The target was arsenate reductase from Gammaproteobacteria, an enzyme that reduces arsenate to arsenite. Its sequence, which may represent one domain of the protein, was: MTLYGIANCDTIKKTRQWLNDQQVPYAFHDYKKQGIDAKLATQMLQALPLDELINKRGTTWRKLPAQVQTEFSADTALALMLAQPSVIRRPVLSDGQHWIVGHDEARLSAFIARKS

The site was a mostly helical surface on which alanine and leucine side chains lay among charged and polar ones. The binder was a nanobody (VHH), numbered here sequentially along the chain, with the starting sequence: QVQLVESGGGLVQAGGSLRLSCAASGNIGRIVIMGWYRQTPGSQRELVATIPLGYPFLAGNTNYVDSVKGRFTISGDNAKNTVYLQMSSLKPEDTAVYYCNLWKSAGRGVNYDEYWGQGTQVTVSS

Computed backbone of the complex, before any changes:
């Protein structure tokens, strides 16, 4: 189980506490310490809906040049994620095969319950 | 196909500088991201820096891991399909094999092609 995000993010702190309370062991992948490479970004893009993975309601998205926003698509998402990892919605959680994004405790509970 | 040719590695003393180059040739495509990765024995390969060459609206949006920020600079020359890694203030912990990487769009959706260089050794002595 690997949790992906940024350590100083409030949502990440909430998810880490929730996983600890559920006694779920996990590794933390900090984008600021370990980065995100094209392999990791592609795995996320293949596993998760683009609309859930990219946070278009955040400050990072709003500060992007207008043409980047207008041209955004599945074809440009990888370049954007590598250039601006902060656009990736937090948290992302994976067991190596299955992926989930966003802190929703009902969805997270179902996600960890399917793993025996 | 894409071919990557790396150069610039070697032995340097702590505090020194090196400049790595990676020239890409072949069918590069329109949306291209190049980068540098490094690997030490017994460890996973880790990202060092990336630059979007074929995405001009993000051309200034280089990305670095925290451990190299302020010491390493990635840059690119779109006309030559070449990226550079200027490494300054080198430390013994920067010792690794450095790999050039290229991602290009393979068409629609999440389809991408990825290419790797052969690797170049950087050794930083104390």
């Amino acid at each position: 189980m690997t949790l992906y995000g940024i350590a100083n993010c409030d949502t990440i702190k909430k998810t880490r506490q929730w996983l600890n309370d559920q006694q779920v062991p996990y590794a933390f992948h900090d984008y600021k310490k370990q980065g995100i490479d094209a392999k990791l970004a592609t795995q996320m893009l293949q596993a998760l809906p683009l609309d859930e993975l990219i946070n278009k309601r955040g400050t990072t998205w709003r500060k992007l040049p207008a043409q980047v926003q207008t041209e955004f698509s599945a074809d440009t998402a990888l370049a954007l994620m590598l250039a601006q990892p902060s656009v990736i919605r937090r948290p992302v959680l994976s067991d190596g095969q299955h992926w989930i994004v966003g802190h929703d405790e009902a969805r997270l509970s179902a996600f960890i319950a399917r793993k025996s | 196909q894409v071919q990557l040719v790396e150069s610039g590695g070697g032995l340097v003393q702590a505090g020194g500088s090196l400049r790595l180059s990676c020239a890409a040739s072949g069918n590069i495509g329109r949306i291209v991201i190049m980068g540098w990765y490094r690997q030490t024995p017994g460890s996973q390969r880790e990202l060092v820096a990336t630059i979007p060459l074929g995405y001009p609206f993000l051309a200034g949006n280089t990305n670095y891991v925290d451990s190299v920020k302020g010491r390493f600079t990635i840059s690119g020359d779109n006309a030559k399909n070449t990226v550079y890694l200027q490494m300054s203030s080198l430390k013994p912990e920067d010792t690794a094999v450095y790999y050039c990487n290229l991602w290009k769009s393979a068409g629609r959706g999440v389809n991408y092609d990825e290419y790797w260089g052969q690797g170049t050794q950087v050794t930083v002595s104390s």

All structures and outcomes described below were computed predictions, and none was tested experimentally. A script chose the substitutions, and each variant was built from and compared with the incumbent, the best design up to that point.

The first variant combined G109R and Y112L in CDR3, where Gly109 had grazed the target's Ala74 and Asp75 and Tyr112 had rested on its Leu78. It was inferior by the score, and the starting design remained the incumbent. The nanobody could not be placed with confidence, so no new contacts could be read. Either the loss of the aromatic ring or the arrival of a long, charged side chain might have been responsible.

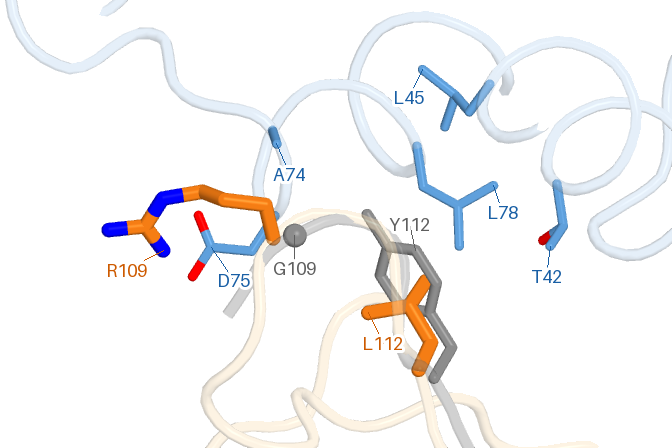
Y112L and G109R are shown near target Thr42, Ala74, Asp75 and Leu78, with old side chains in gray, new ones in orange and target residues in blue. Only one of the repeated predictions is pictured each time, with dashes for its possible hydrogen bonds; the text follows the consensus of the predictions, so the two can differ.

I33K altered a CDR1 isoleucine that lay against the target's Ala79 and Leu82. This variant also scored as inferior and was discarded. It gave no reliable pose, plausibly because a charged amine is costly to bury against two nonpolar side chains.

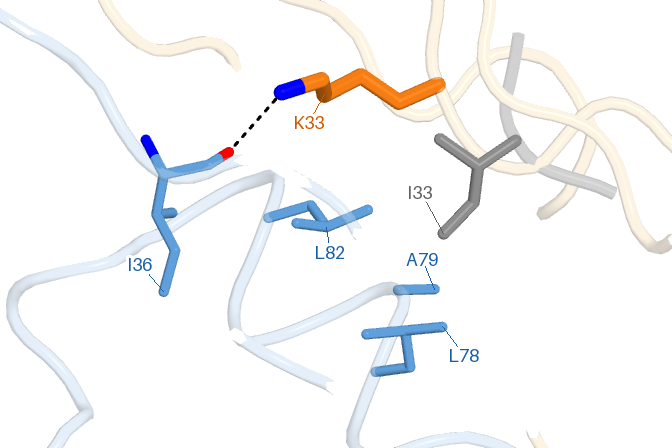
I33K is shown with target Ile36, Leu78, Ala79 and Leu82.

F57D and Y112F were introduced together. Phe57, in CDR2, had contacted the target's Gln67, Val68 and Glu71, while Tyr112 had met its Leu78. The pair was superior by the score and became the incumbent. Phe112 kept target Leu78 and added Thr42, whereas Asp57 retained only target Gln67 and sat near the like charge of Glu71. Removing the hydroxyl may have let the ring settle more closely, but the contributions of the two substitutions could not be separated.

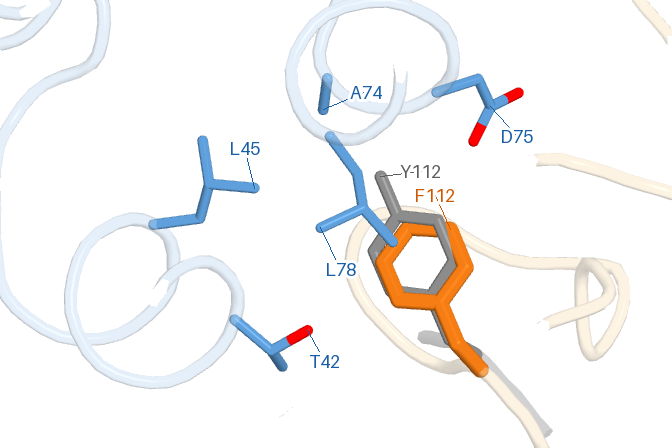
Y112F is shown among target Thr42, Leu45, Ala74, Asp75 and Leu78.

The next variant carried Y55K and L58K in CDR2, where Tyr55 had lain across the target's Thr76 and Ala79 and Leu58 against its Val68. By the score it was far inferior, and neither substitution was kept. No dependable complex was predicted. Two charged, flexible side chains were probably poor replacements for a ring and a leucine on this largely nonpolar surface.

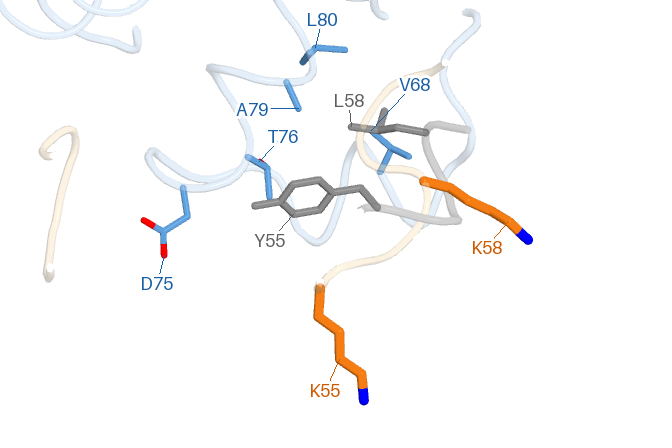
L58K and Y55K are shown beside target Val68, Asp75, Thr76, Ala79 and Leu80.

L58K was then made alone, replacing the binder's leucine next to target Val68. The result was inferior to the incumbent, which stayed in place. Again the pose was uncertain, consistent with position 58 needing a nonpolar side chain. Because the loss was smaller than with both lysines, Y55K had probably added a penalty of its own.

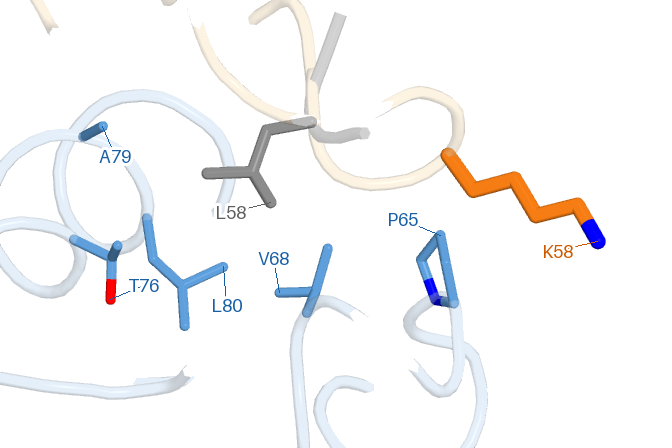
L58K is shown laid onto the earlier design's pose, with target Pro65, Val68, Thr76, Ala79 and Leu80.

Another variant paired L58Y with W103V. Leu58 had touched the target's Val68, and Trp103, in CDR3, its Ala38 and Lys39. The combination proved inferior by the score and was set aside. Tyr58 reached target Ala79 and Leu80 as well as Val68, while Val103 kept only Ala38. The wider reach of the tyrosine may have failed to offset the loss of the large indole ring, although the tyrosine could itself have been unfavorable.

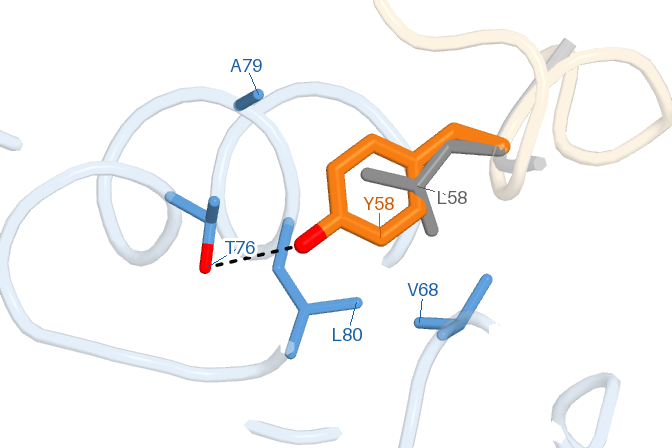
L58Y is shown with target Val68, Thr76, Ala79 and Leu80.

G109Y placed an aromatic ring where the binder's glycine had only brushed target Ala74 and Asp75. The score was essentially unchanged, and the incumbent was retained. Tyr109 leaned on target Ala74 without evident benefit. The position therefore seemed to have room for a large side chain, which made bulk alone an unlikely explanation for the first variant's result.

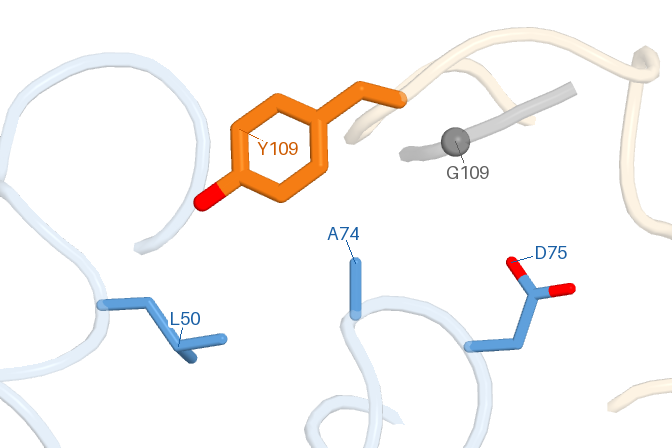
G109Y is shown near target Leu50, Ala74 and Asp75.

P52V and G54L changed two CDR2 residues. Pro52 had made marginal contact with the target's Ala79 and Ala83, and Gly54 had no persistent partner. This variant was superior by the score and took over as the incumbent. Val52 settled against target Ala83, while Leu54 made no lasting contact. Nearby, the binder's Ile33 also reached Ala83, and its Asn61 formed a hydrogen bond to that residue's backbone. Binder Asp57 exchanged target Gln67 for Pro65 and no longer lay near Glu71, although binder Tyr55 lost target Thr76. Proline and glycine both have unusual backbone preferences, so replacing them may have reshaped the loop, but neither substitution could be credited alone.

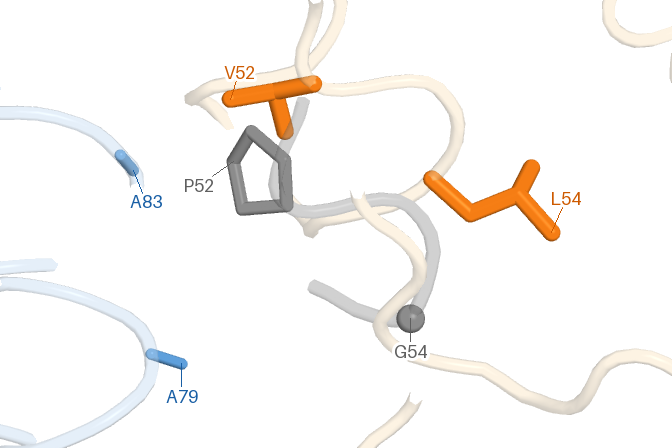
P52V and G54L are shown with target Ala79 and Ala83.

Y55K was next combined with R108P. In the incumbent, Tyr55 covered the target's Ala79 and Ala83, and Arg108, in CDR3, lay against its Asp75. The score placed the variant as inferior, and it was dropped. Neither new residue held a steady contact. Target Ala83 lost its packing with binder Ile33 and its backbone hydrogen bonds with binder Asn61 and Asn63. In exchange, binder Arg30 formed a salt bridge with target Asp75, and binder Ile33 and Val52 met target Ala79. The result fitted the earlier suggestion that lysine served poorly at position 55, though the proline may also have contributed.

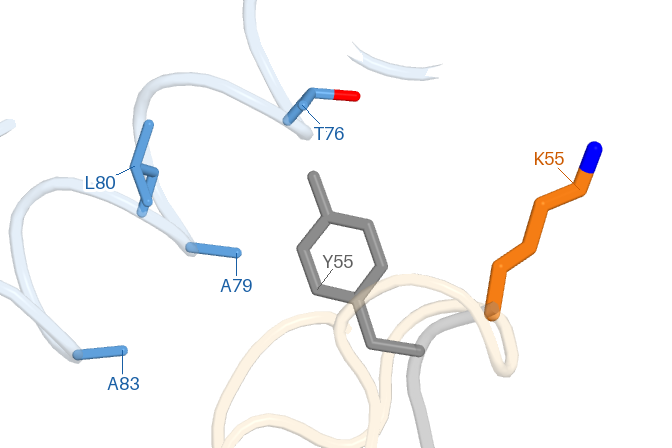
Y55K is shown beside target Thr76, Ala79, Leu80 and Ala83.

I33A shortened the CDR1 side chain that now contacted the target's Leu82 and Ala83. It was superior by the score and was carried forward. Ala33 only skimmed target Leu82, but the neighboring binder residue Val32 engaged target Leu78 and Ala79, and the framework's Tyr37 gained a hydrogen bond to target Asp37. Binder Asn61 lost its bond to the Ala83 backbone, and binder Trp103 lost contacts with target Leu78 and Ala79. A smaller residue may have allowed the nanobody to seat differently. Taken with I33K, this suggested that the position could spare bulk but did not suit a long, charged side chain.

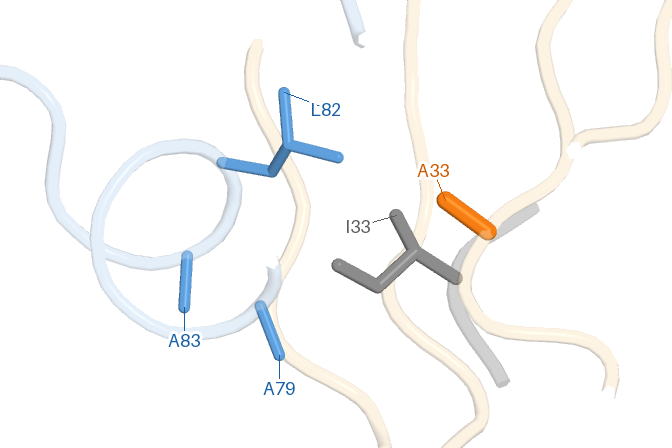
I33A is shown with target Ala79, Leu82 and Ala83.

N111S replaced a CDR3 asparagine that scarcely reached the target's Gln46. Variant and incumbent were comparable by the score, so the asparagine stayed. Ser111 had no consistent contact, although binder Val110 gained a backbone hydrogen bond to target Gln46. The side chain at position 111 appeared to matter little.

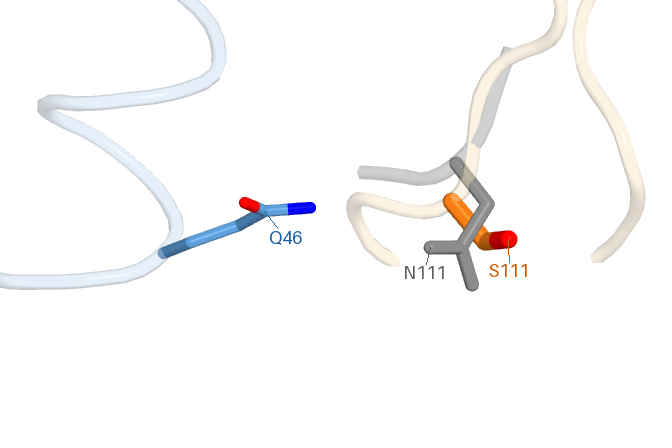
N111S is shown near target Gln46.

L54S and A106V were made together. Leu54 had been in slight contact with the target's Ala79, and Ala106, in CDR3, had no regular partner. The variant emerged as superior by the score and became the incumbent. Ser54 was as peripheral as the leucine, and Val106 held no steady contact, so their own contacts did not explain the gain. Elsewhere, binder Trp103 reached target Thr42 and binder Arg108 lay against target Asp75 in a salt bridge, while binder Val110 lost target Gln46. An indirect effect of either substitution on loop conformation was possible.

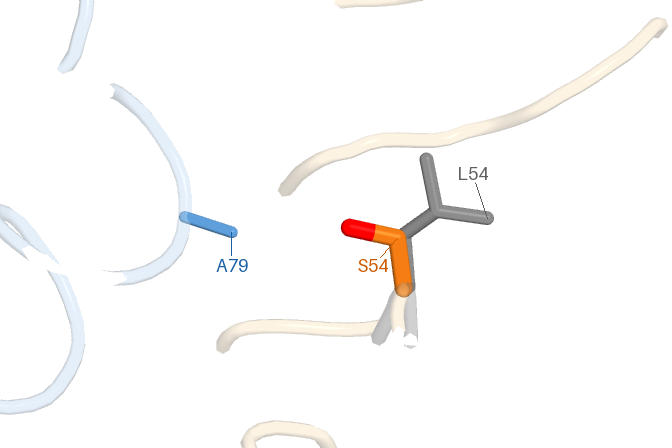
L54S is shown beside target Ala79.

W103V was then examined alone, at a point when the tryptophan spanned the target's Ala38, Lys39 and Thr42. It was inferior by the score, and the tryptophan was kept. Val103 touched only target Ala38. The losses extended to the hydrogen bond between binder Tyr37 and target Asp37, and to the contacts of binder Val52 and Asp57 with target Ala79 and Val68, respectively. The broad ring therefore seemed to steady the wider interface, and its removal may also have accounted for the result with L58Y.

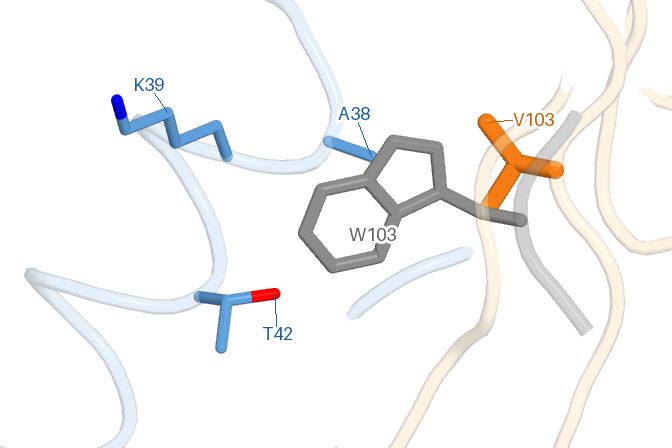
W103V is shown with target Ala38, Lys39 and Thr42.

D57H exchanged the CDR2 aspartate that rested on the target's Pro65 and Val68. The score did not appreciably differ, and the incumbent stood. His57 contacted target Gln67 and Val68 and formed a hydrogen bond to the former. One set of contacts had apparently been traded for another of similar worth.

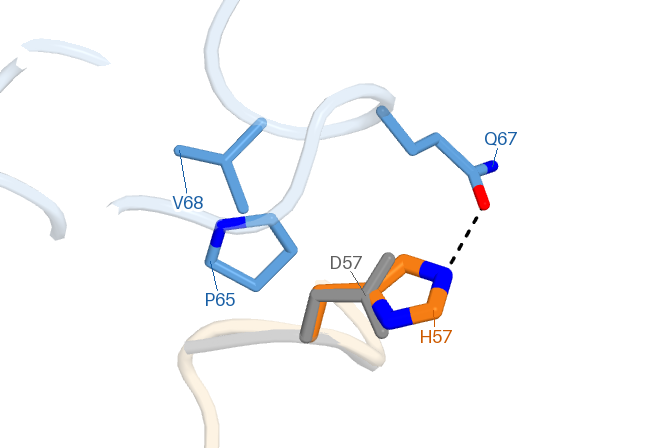
D57H is shown near target Pro65, Gln67 and Val68.

Y55D and G109D introduced two carboxylates. Tyr55 had been hydrogen-bonded to the backbone of the target's Asp75 while lying on its Thr76 and Ala79, and Gly109 had made a backbone hydrogen bond to the same aspartate. By the score the pair was inferior, and it was not adopted. Asp55 lost the tyrosine's contacts and, like binder Asp57, lay close to the negative charge of target Glu71, while Asp109 hardly met target Asp75. Binder Trp103 and Arg108 lost their packing against target Thr42 and Asp75, respectively, although binder Val110 gained a backbone hydrogen bond to target Gln46. Charge repulsion and loss of the ring were both plausible causes, and the share of each substitution remained unresolved.

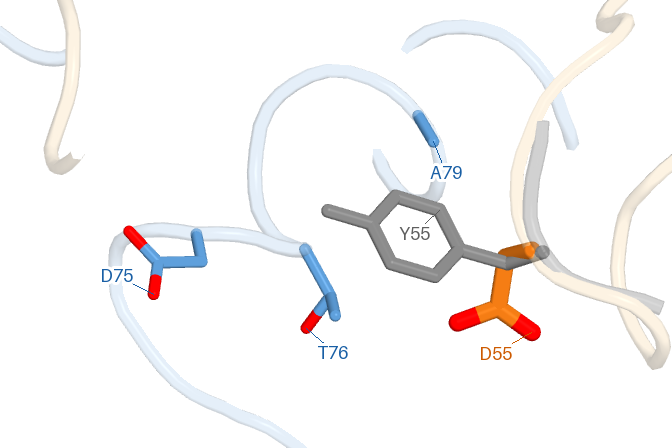
Y55D is shown with target Asp75, Thr76 and Ala79.

The best design overall was thus the incumbent established by L54S and A106V, which differed from the start by I33A, P52V, G54S, F57D, A106V and Y112F. It was far superior to the starting design by the score, and its interface was predicted with confidence. Its sequence was: QVQLVESGGGLVQAGGSLRLSCAASGNIGRIVAMGWYRQTPGSQRELVATIVLSYPDLAGNTNYVDSVKGRFTISGDNAKNTVYLQMSSLKPEDTAVYYCNLWKSVGRGVNFDEYWGQGTQVTVSS

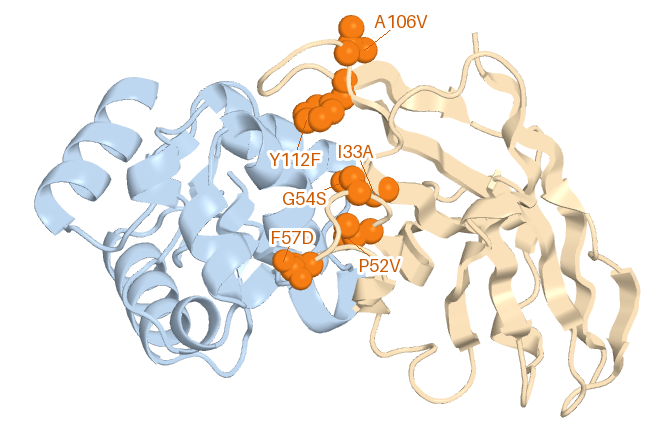
The whole final complex is shown with the target in pale blue, the binder in pale orange and the side chains that differ from the start as orange spheres.

Taken together, the predictions favored a binder that covered the target's nonpolar stretch from Leu78 to Ala83 with uncharged side chains. In the final design these included Val32, Val52, Tyr55 and Leu58, the last also reaching target Val68, with a small alanine preferred at binder position 33. On the neighboring surface, the predictions favored tryptophan over valine at binder position 103, against target Ala38, Lys39 and Thr42. Binder Phe112 bridged target Thr42 and Leu78, although its benefit, like that of Val52, was seen only in combination.

Polar contacts surrounded this core. Binder Tyr55, Arg108 and Gly109 converged on target Asp75, and the framework's Tyr37, Asn61, Asn63 and Asp66, none of which was varied, formed hydrogen bonds with target Asp37, Gln84, Leu82 and Lys32, respectively. Binder positions 57, 109 and 111 each accepted an alternative with little effect. The predictions disfavored lysine at binder positions 33 and 58 and, on the evidence of paired substitutions, a charge of either sign at position 55, where an acid came close to the target's Glu71.